# Fitting a nanobody to a BPL/LPL catalytic domain

The surface covered by this nanobody centred on an exposed β-strand, with loops and short helices around it. It belonged to a BPL/LPL catalytic domain-containing protein from Gammaproteobacteria. All structures here were modelled, and every verdict on binding came from a prediction, not a measurement.

Target sequence: MSALRGDSHAETGLFVAQLQCAHAEQAWIKEQLAAGIEVPQLALVEYLRPALIYGRRGGDEEAARRRAGELGYGLSRRSSGGGAVLTGSWLLGVELLLPHTHALAQLSPVESFRWFGRCWQHVLREQGYASRLADAASIATHNAAAQAAALDWICFAGLGHGELLDTEGRKLLGLAQYRGRAGVLLSAGLLLAATPWEDLEWIHLGQRTLCSTMQQQASAGLAGLQRDLLCQHLVQTLQTDLASAS

Starting nanobody: EVQLVESGGGVVQPGRSLRLSCAASGFTISDYYMHWVRQAPGKGLEWIGNIEFSGRIFYNPSLKSLVTISRDDSTNTLYLQMNSLRAEDTAIYYCARSDGFWVNGMFGPHGFDYWGKGTLVTVSS

Structure prediction before any mutation:
Amino acid sequence: MSALRGDSHAETGLFVAQLQCAHAEQAWIKEQLAAGIEVPQLALVEYLRPALIYGRRGGDEEAARRRAGELGYGLSRRSSGGGAVLTGSWLLGVELLLPHTHALAQLSPVESFRWFGRCWQHVLREQGYASRLADAASIATHNAAAQAAALDWICFAGLGHGELLDTEGRKLLGLAQYRGRAGVLLSAGLLLAATPWEDLEWIHLGQRTLCSTMQQQASAGLAGLQRDLLCQHLVQTLQTDLASAS
Amino acid sequence: EVQLVESGGGVVQPGRSLRLSCAASGFTISDYYMHWVRQAPGKGLEWIGNIEFSGRIFYNPSLKSLVTISRDDSTNTLYLQMNSLRAEDTAIYYCARSDGFWVNGMFGPHGFDYWGKGTLVTVSS
Repeated sequence: MSALRGDSHAETGLFVAQLQCAHAEQAWIKEQLAAGIEVPQLALVEYLRPALIYGRRGGDEEAARRRAGELGYGLSRRSSGGGAVLTGSWLLGVELLLPHTHALAQLSPVESFRWFGRCWQHVLREQGYASRLADAASIATHNAAAQAAALDWICFAGLGHGELLDTEGRKLLGLAQYRGRAGVLLSAGLLLAATPWEDLEWIHLGQRTLCSTMQQQASAGLAGLQRDLLCQHLVQTLQTDLASAS
Repeated sequence: EVQLVESGGGVVQPGRSLRLSCAASGFTISDYYMHWVRQAPGKGLEWIGNIEFSGRIFYNPSLKSLVTISRDDSTNTLYLQMNSLRAEDTAIYYCARSDGFWVNGMFGPHGFDYWGKGTLVTVSS
């Protein structure tokens, strides 16, 4: 279960791990935050088993666990704040931990989100995919709609700094961060395909009254997007950007 | 045990300055992230800023020109200097501790493990 360090690029100053589930992702985060890292750490997550991941204050009641089990989902809680995330084959997860000594760990929280979002936008653009960084008007409109529909407990219903929208104005990239003694952890989720929002609603609420609002808030992914190529370009971009800033 | 006690609040005229203090006991403030947070009447919590254990300071961008956070390690005390006070700065001001904090797109109080009882600031002409 433990994540192994993947490709080591000592000359580039970035260690890369490959992870295959949300549980491994959370274990990796805990291990890296405890380890006193000196070099940036990256985890690429392919969610081979679907799971509902609640934020720090999310629900984990027994009924939700039972309903998750009925549909074949794992259920767990992460240390980070924010809304619930339904992980699975529709989502690419990425965790980037910057040690305190790294120049990019000195950015403010908003600047860190904007930096990471621009990295993602660049990677998508190089593969021919248009996306737009969230601006204040889009953030306000998006969040008002989520609040009006009582969906602000879902991570991909809301919008914040550094996050990306697809060409239809739907959230494509979600970001979170943790700041602690080990440094700055930047977490990202990129939607590769449509999320089964009806499963999330069933697991959490025991209802299927849904979710046309979620279909308008969250992207159904980008047609033709190749996960492996995207990951290769992201690693390359981060290797360059982290080396330039150090 | 861990305690955080805010002081320095009161009634002040618009345009004036005020310095709030937070006396910490039961831990060393330079070992933690220390924060100021406020809550205006009928509003949610608003993060003002923090000071990291390293001494690095971050502010809520909307308040950055109006506030200064500092820490005196010898007295284990956190300070908030507020300048050019306006009626909308009327709030209960809290000091809070964390050993790390989570941010999720918007500023807000995430991951705080201890809070003070707050001190009321009223800006009134």

A script made each swap on the running best, initially the starting nanobody. Numbering runs sequentially along each chain rather than by an antibody scheme.

## CDR3 along the strand

The first design put aspartate in place of Val103, a CDR3 residue that nestled against the target's Pro109, Phe113 and Gln177 and made a backbone hydrogen bond with Gln177. Predicted affinity fell. The binder shifted, and the aspartate lay against target Gly82 instead. A charge was probably unwelcome in valine's largely nonpolar niche.

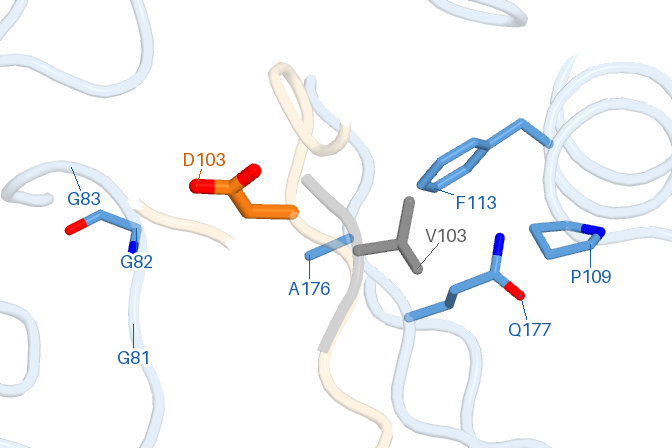
Aspartate (orange) in place of Val103 (gray), with target residues in blue, including Gly82, Pro109, Phe113 and Gln177. Here and below, any dashes link polar atoms that lie close in one sampled model; a bond that most other predictions lack is treated as absent in the text.

Next came glycine in place of Asn104, which had rested on target Gly82. This design was predicted to bind more weakly. Glycine made backbone hydrogen bonds with target Gly160 and Leu175, but the binder moved and its Asp31 and Phe101 lost their own backbone bonds to the target, possibly a poor trade.

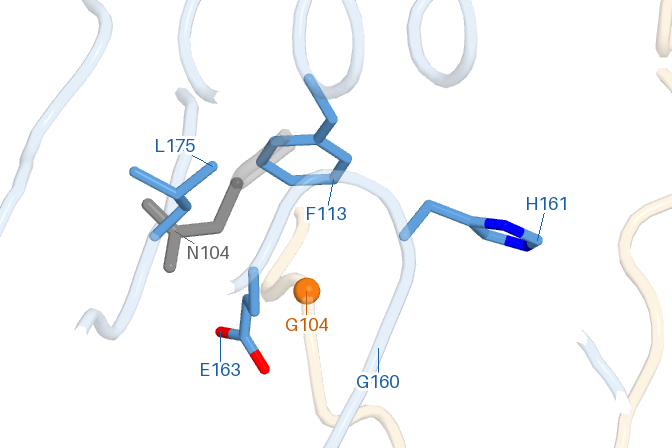
Glycine in place of Asn104 near target Gly160 and Leu175, with the old binder laid onto the new pose.

Tyrosine in place of Phe101 added a hydroxyl to a residue that lay against target Arg179 and paired with its backbone. The modelled interface deteriorated. In a shifted pose, tyrosine met target Ser80, Gly81 and Tyr178, while binder Gly100 took over the backbone pairing. The longer, more polar side chain may not have suited the original seat.

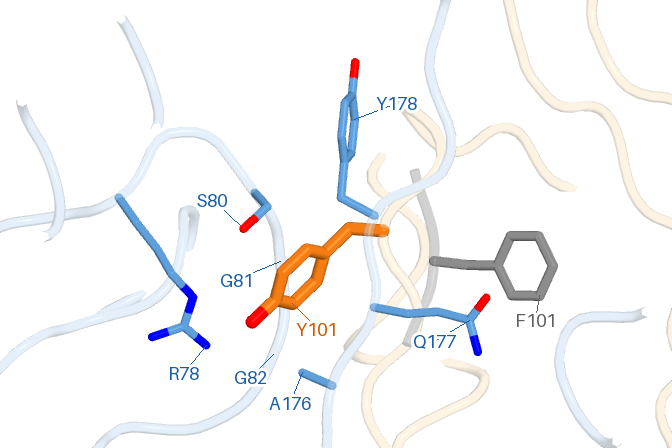
Tyrosine in place of Phe101 near target Ser80, Gly81 and Tyr178, with the old binder laid onto the new pose.

## CDR1 and CDR3 around the strand

In CDR1, Tyr33 leaned on target Gly180 and hydrogen-bonded to its backbone. Arginine in place of Tyr33 was predicted to destabilize the complex severely. No reliable pose emerged, so the new contacts were unknown, although repulsion from the target's nearby Arg179 and Arg181 was a plausible cause.

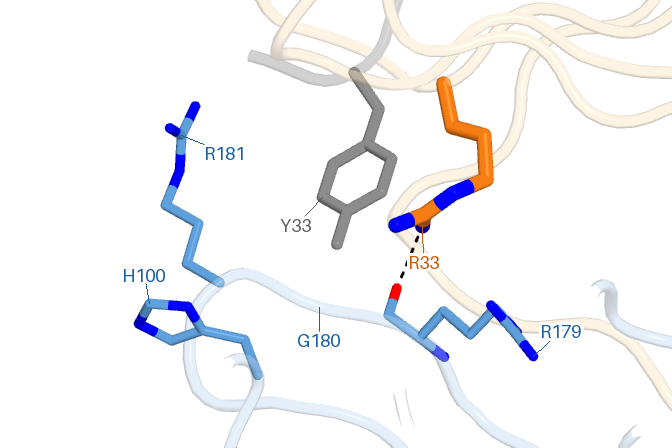
Arginine in place of Tyr33, with target His100, Arg179, Gly180 and Arg181.

Glutamine in place of Trp102 removed a bulky ring system that touched target Ser80, Gln177, Tyr178 and Leu185. Predicted affinity rose, and this design became the running best. Glutamine hydrogen-bonded to Ser80. Further along the loop, binder Gly105 gained backbone bonds with target Gly160 and Leu175, and binder Met106 reached target Asp152. The slimmer, polar residue probably suited the serine and let CDR3 settle.

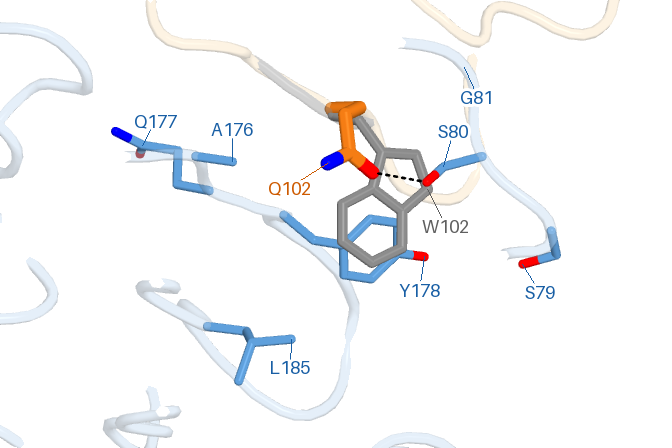
Glutamine in place of Trp102, with target Ser80, Gln177, Tyr178 and Leu185.

The binder's Tyr32 only grazed target Arg181. With glycine in place of Tyr32, the nanobody was predicted to bind far more weakly. Glycine found no lasting contact, and the salt bridge from binder Asp99 to Arg181 disappeared, as did Gly105's bond to target Gly160. The ring may have braced the binder's own loops, something flexible glycine could not do.

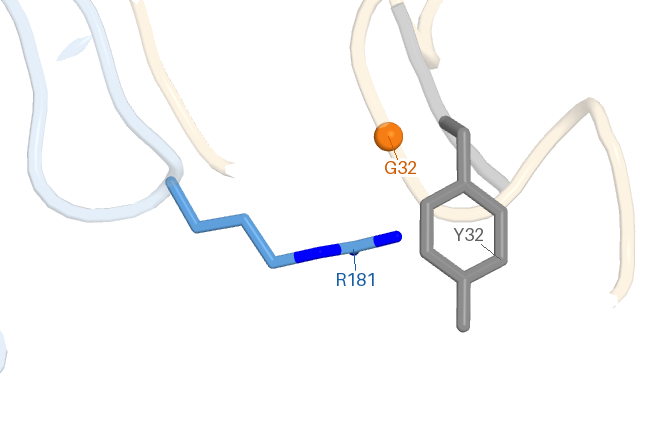
Glycine in place of Tyr32, with target Arg181.

Phenylalanine in place of Tyr33 kept the ring that lay on target Arg179 and Gly180 but removed the hydroxyl. Predicted affinity hardly moved, and the running best kept its tyrosine. Phenylalanine still covered Gly180 without the hydrogen bond, though binder Gly105 lost its backbone bonds to the target. The ring seemed to matter more than the hydroxyl.

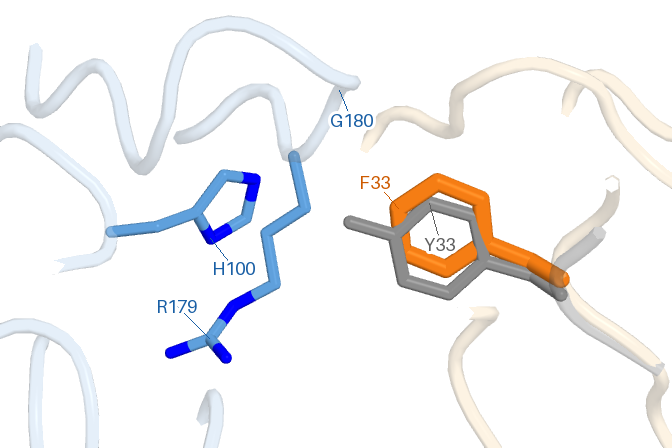
Phenylalanine in place of Tyr33, with target His100, Arg179 and Gly180.

## The patch around target Phe113 and its neighbouring loops

Threonine in place of Val103 preserved the branched shape that fitted against target Pro109, Phe113 and Gln177, exchanging a methyl for a hydroxyl. The modelled interface deteriorated sharply. The binder shifted, leaving threonine only brushing target Phe113, Ala176 and Gln177, and Asp99 lost its salt bridge. Together with the aspartate result, this suggested that the niche tolerated polarity poorly, even at a matching size.

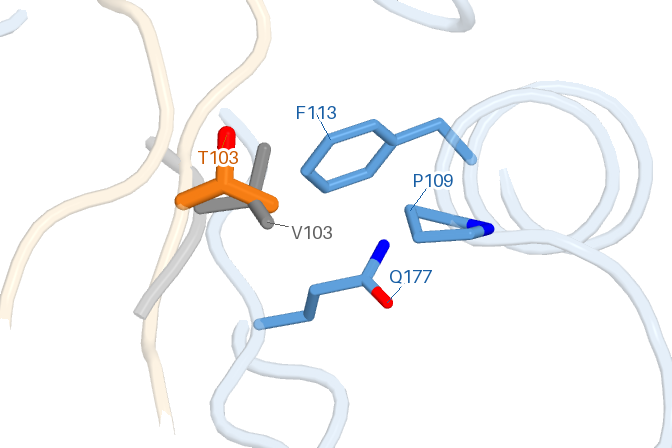
Threonine in place of Val103, with target Pro109, Phe113 and Gln177.

In the running best, Phe107 made only glancing contact with target Asp152. Leucine in place of Phe107 was predicted to destabilize the complex. Leucine had no consistent partner on the target, and binder Gly105 let go of target Gly160 and Leu175. The aromatic ring may have helped hold CDR3 in shape.

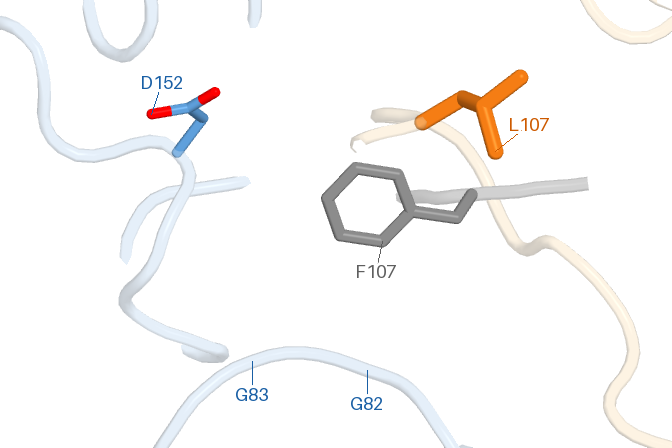
Leucine in place of Phe107, with target Gly82, Gly83 and Asp152.

Proline in place of Gly105 altered the very residue whose backbone bonded to target Gly160 and Leu175. The design was predicted to bind more tightly and became the running best, with Gln102 retained. Proline pressed against target Phe113, Gly160 and Glu163 and made a backbone hydrogen bond with His161. Its ring probably added nonpolar contact while stiffening the loop, outweighing the loss of glycine's bonds.

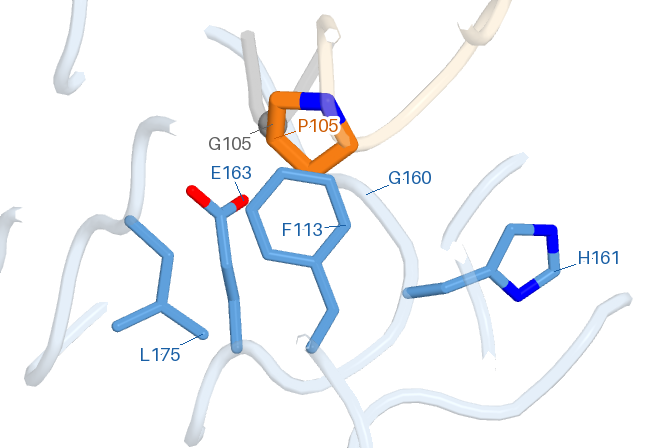
Proline in place of Gly105, with target Phe113, Gly160, His161 and Glu163.

## CDR1 and CDR2 near target His100

Phenylalanine in place of Tyr33 was tried on this new background, where tyrosine still touched target Arg179 and bonded to the Gly180 backbone. The modelled interface was about as good as before, and the swap was not kept. The ring stayed on Gly180, again suggesting that the hydroxyl was dispensable.

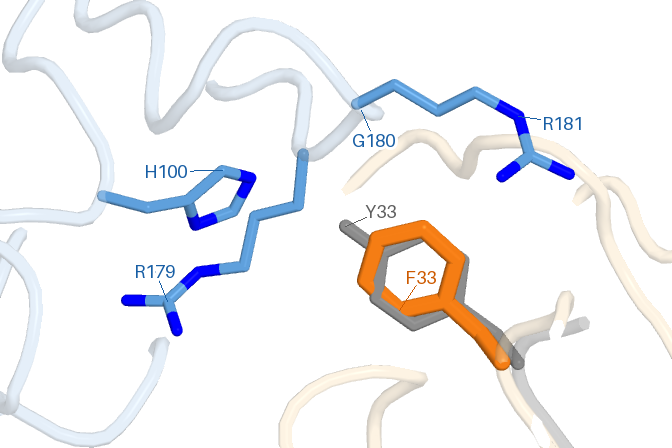
Phenylalanine in place of Tyr33, with target His100, Arg179, Gly180 and Arg181.

Aspartate in place of Glu52 shortened a CDR2 side chain that had no persistent contact with the target. The swap was predicted to stabilize the complex and joined Gln102 and Pro105 in the running best. Aspartate made no lasting contact either, but binder Arg56 gave up a hydrogen bond to target Gln106 and settled against His100. The framework's Pro61 met target Ser108 and Glu111, while binder Phe58 left target Ser108 and Pro109. The benefit appeared indirect, and these exchanges did not clearly explain it.

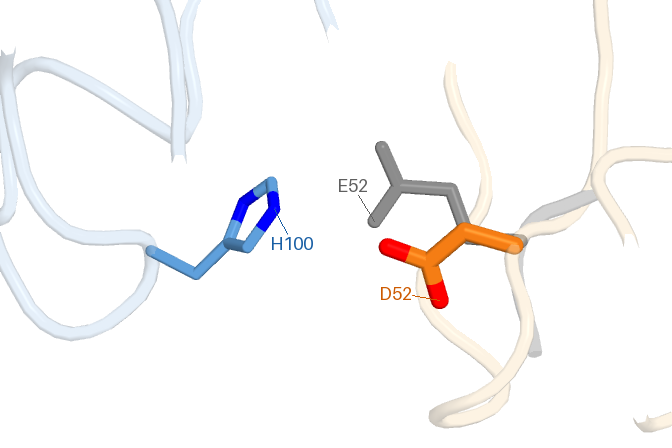
Aspartate in place of Glu52, with target His100.

Serine in place of Tyr33 retained a hydroxyl but removed the ring lying across target Arg179 and Gly180. Predicted affinity fell steeply. Serine had no stable hold on the target, and the binder's Arg56 and Pro61 lost contact with target His100 and Ser108, respectively. Taken with arginine and phenylalanine, this pointed to a need for an uncharged aromatic side chain here.

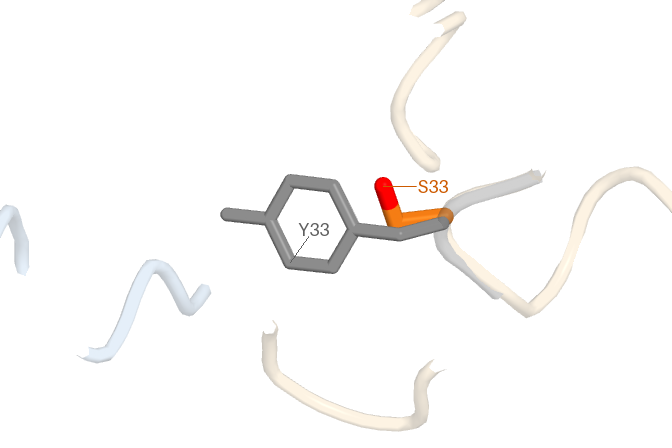
Serine in place of Tyr33, with the old binder laid onto the new pose and no target residue close enough to be drawn.

## CDR3 beside the target's Gly160 loop

The binder's Met106 by now rested on target Asn143. Phenylalanine in place of Met106 left predicted affinity essentially unchanged, so methionine stayed. The ring reached target Ile139 as well as Asn143, but the position seemed to accept either large hydrophobic residue without rewarding the extra contact.

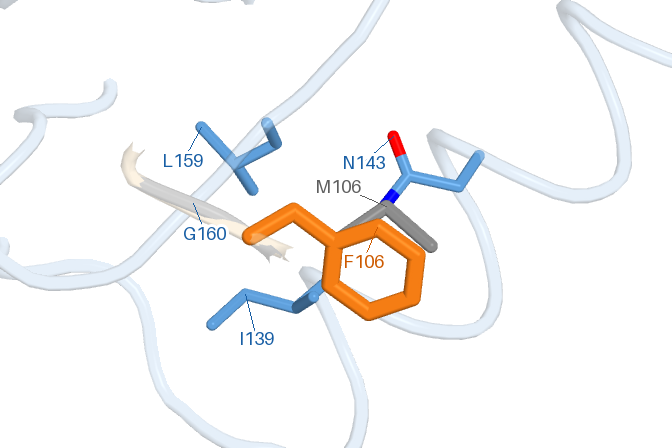
Phenylalanine in place of Met106, with target Ile139, Asn143, Leu159 and Gly160.

Glycine in place of Pro105 restored the starting residue where proline had fitted against target Phe113, Gly160 and Glu163 and bonded to His161. This design was predicted to bind much more weakly. Glycine merely skimmed that target loop and Leu175, without regaining its earlier backbone bonds, and binder Pro61 lost target Ser108 and Glu111. This supported the idea that proline supplied both packing and rigidity.

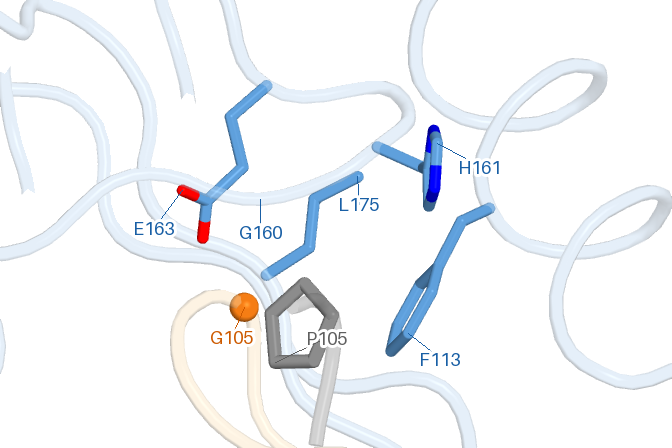
Glycine in place of Pro105, with target Phe113, Gly160, His161, Glu163 and Leu175.

## The whole interface

The best design overall carried aspartate in place of Glu52, glutamine in place of Trp102 and proline in place of Gly105. It was predicted to bind far more tightly than the starting nanobody, and its interface was modelled with confidence.

Final nanobody: EVQLVESGGGVVQPGRSLRLSCAASGFTISDYYMHWVRQAPGKGLEWIGNIDFSGRIFYNPSLKSLVTISRDDSTNTLYLQMNSLRAEDTAIYYCARSDGFQVNPMFGPHGFDYWGKGTLVTVSS

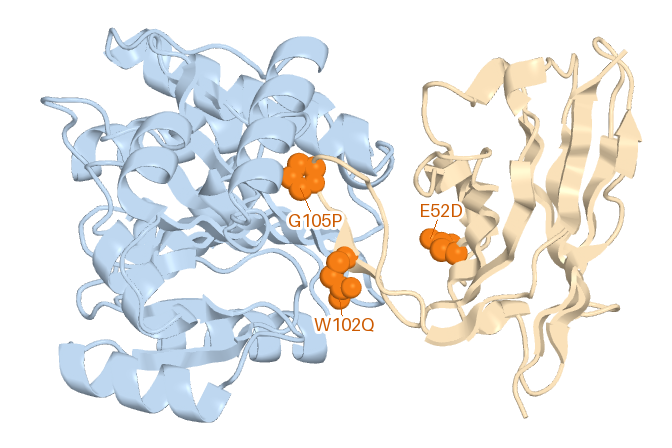
The final complex, with the target pale blue, the binder pale orange and the side chains that differ from the start as orange spheres.

The predictions favored a binder whose CDR3 paired with the target strand, backbone to backbone, through Phe101 at target Arg179 and Val103 at target Gln177. They preferred phenylalanine to tyrosine at binder position 101, polar glutamine to tryptophan at 102, nonpolar valine at 103, and rigid proline at 105 beside target Phe113. Position 106 accepted methionine or phenylalanine.

Outside CDR3, they favored an aromatic ring at binder position 33 over target Gly180, with or without a hydroxyl, and the shorter acid at 52, for unclear reasons. The binder's Asp31, Phe53 and Asp99 surrounded target Arg181 in the final model, though none was varied.

The swaps to avoid, by these predictions, were charge or polarity at binder position 103, arginine or serine at 33, and glycine at 32, 104 or 105. The models also favored keeping the rings of Tyr32 and Phe107, which scarcely met the target but may have supported the loops that did.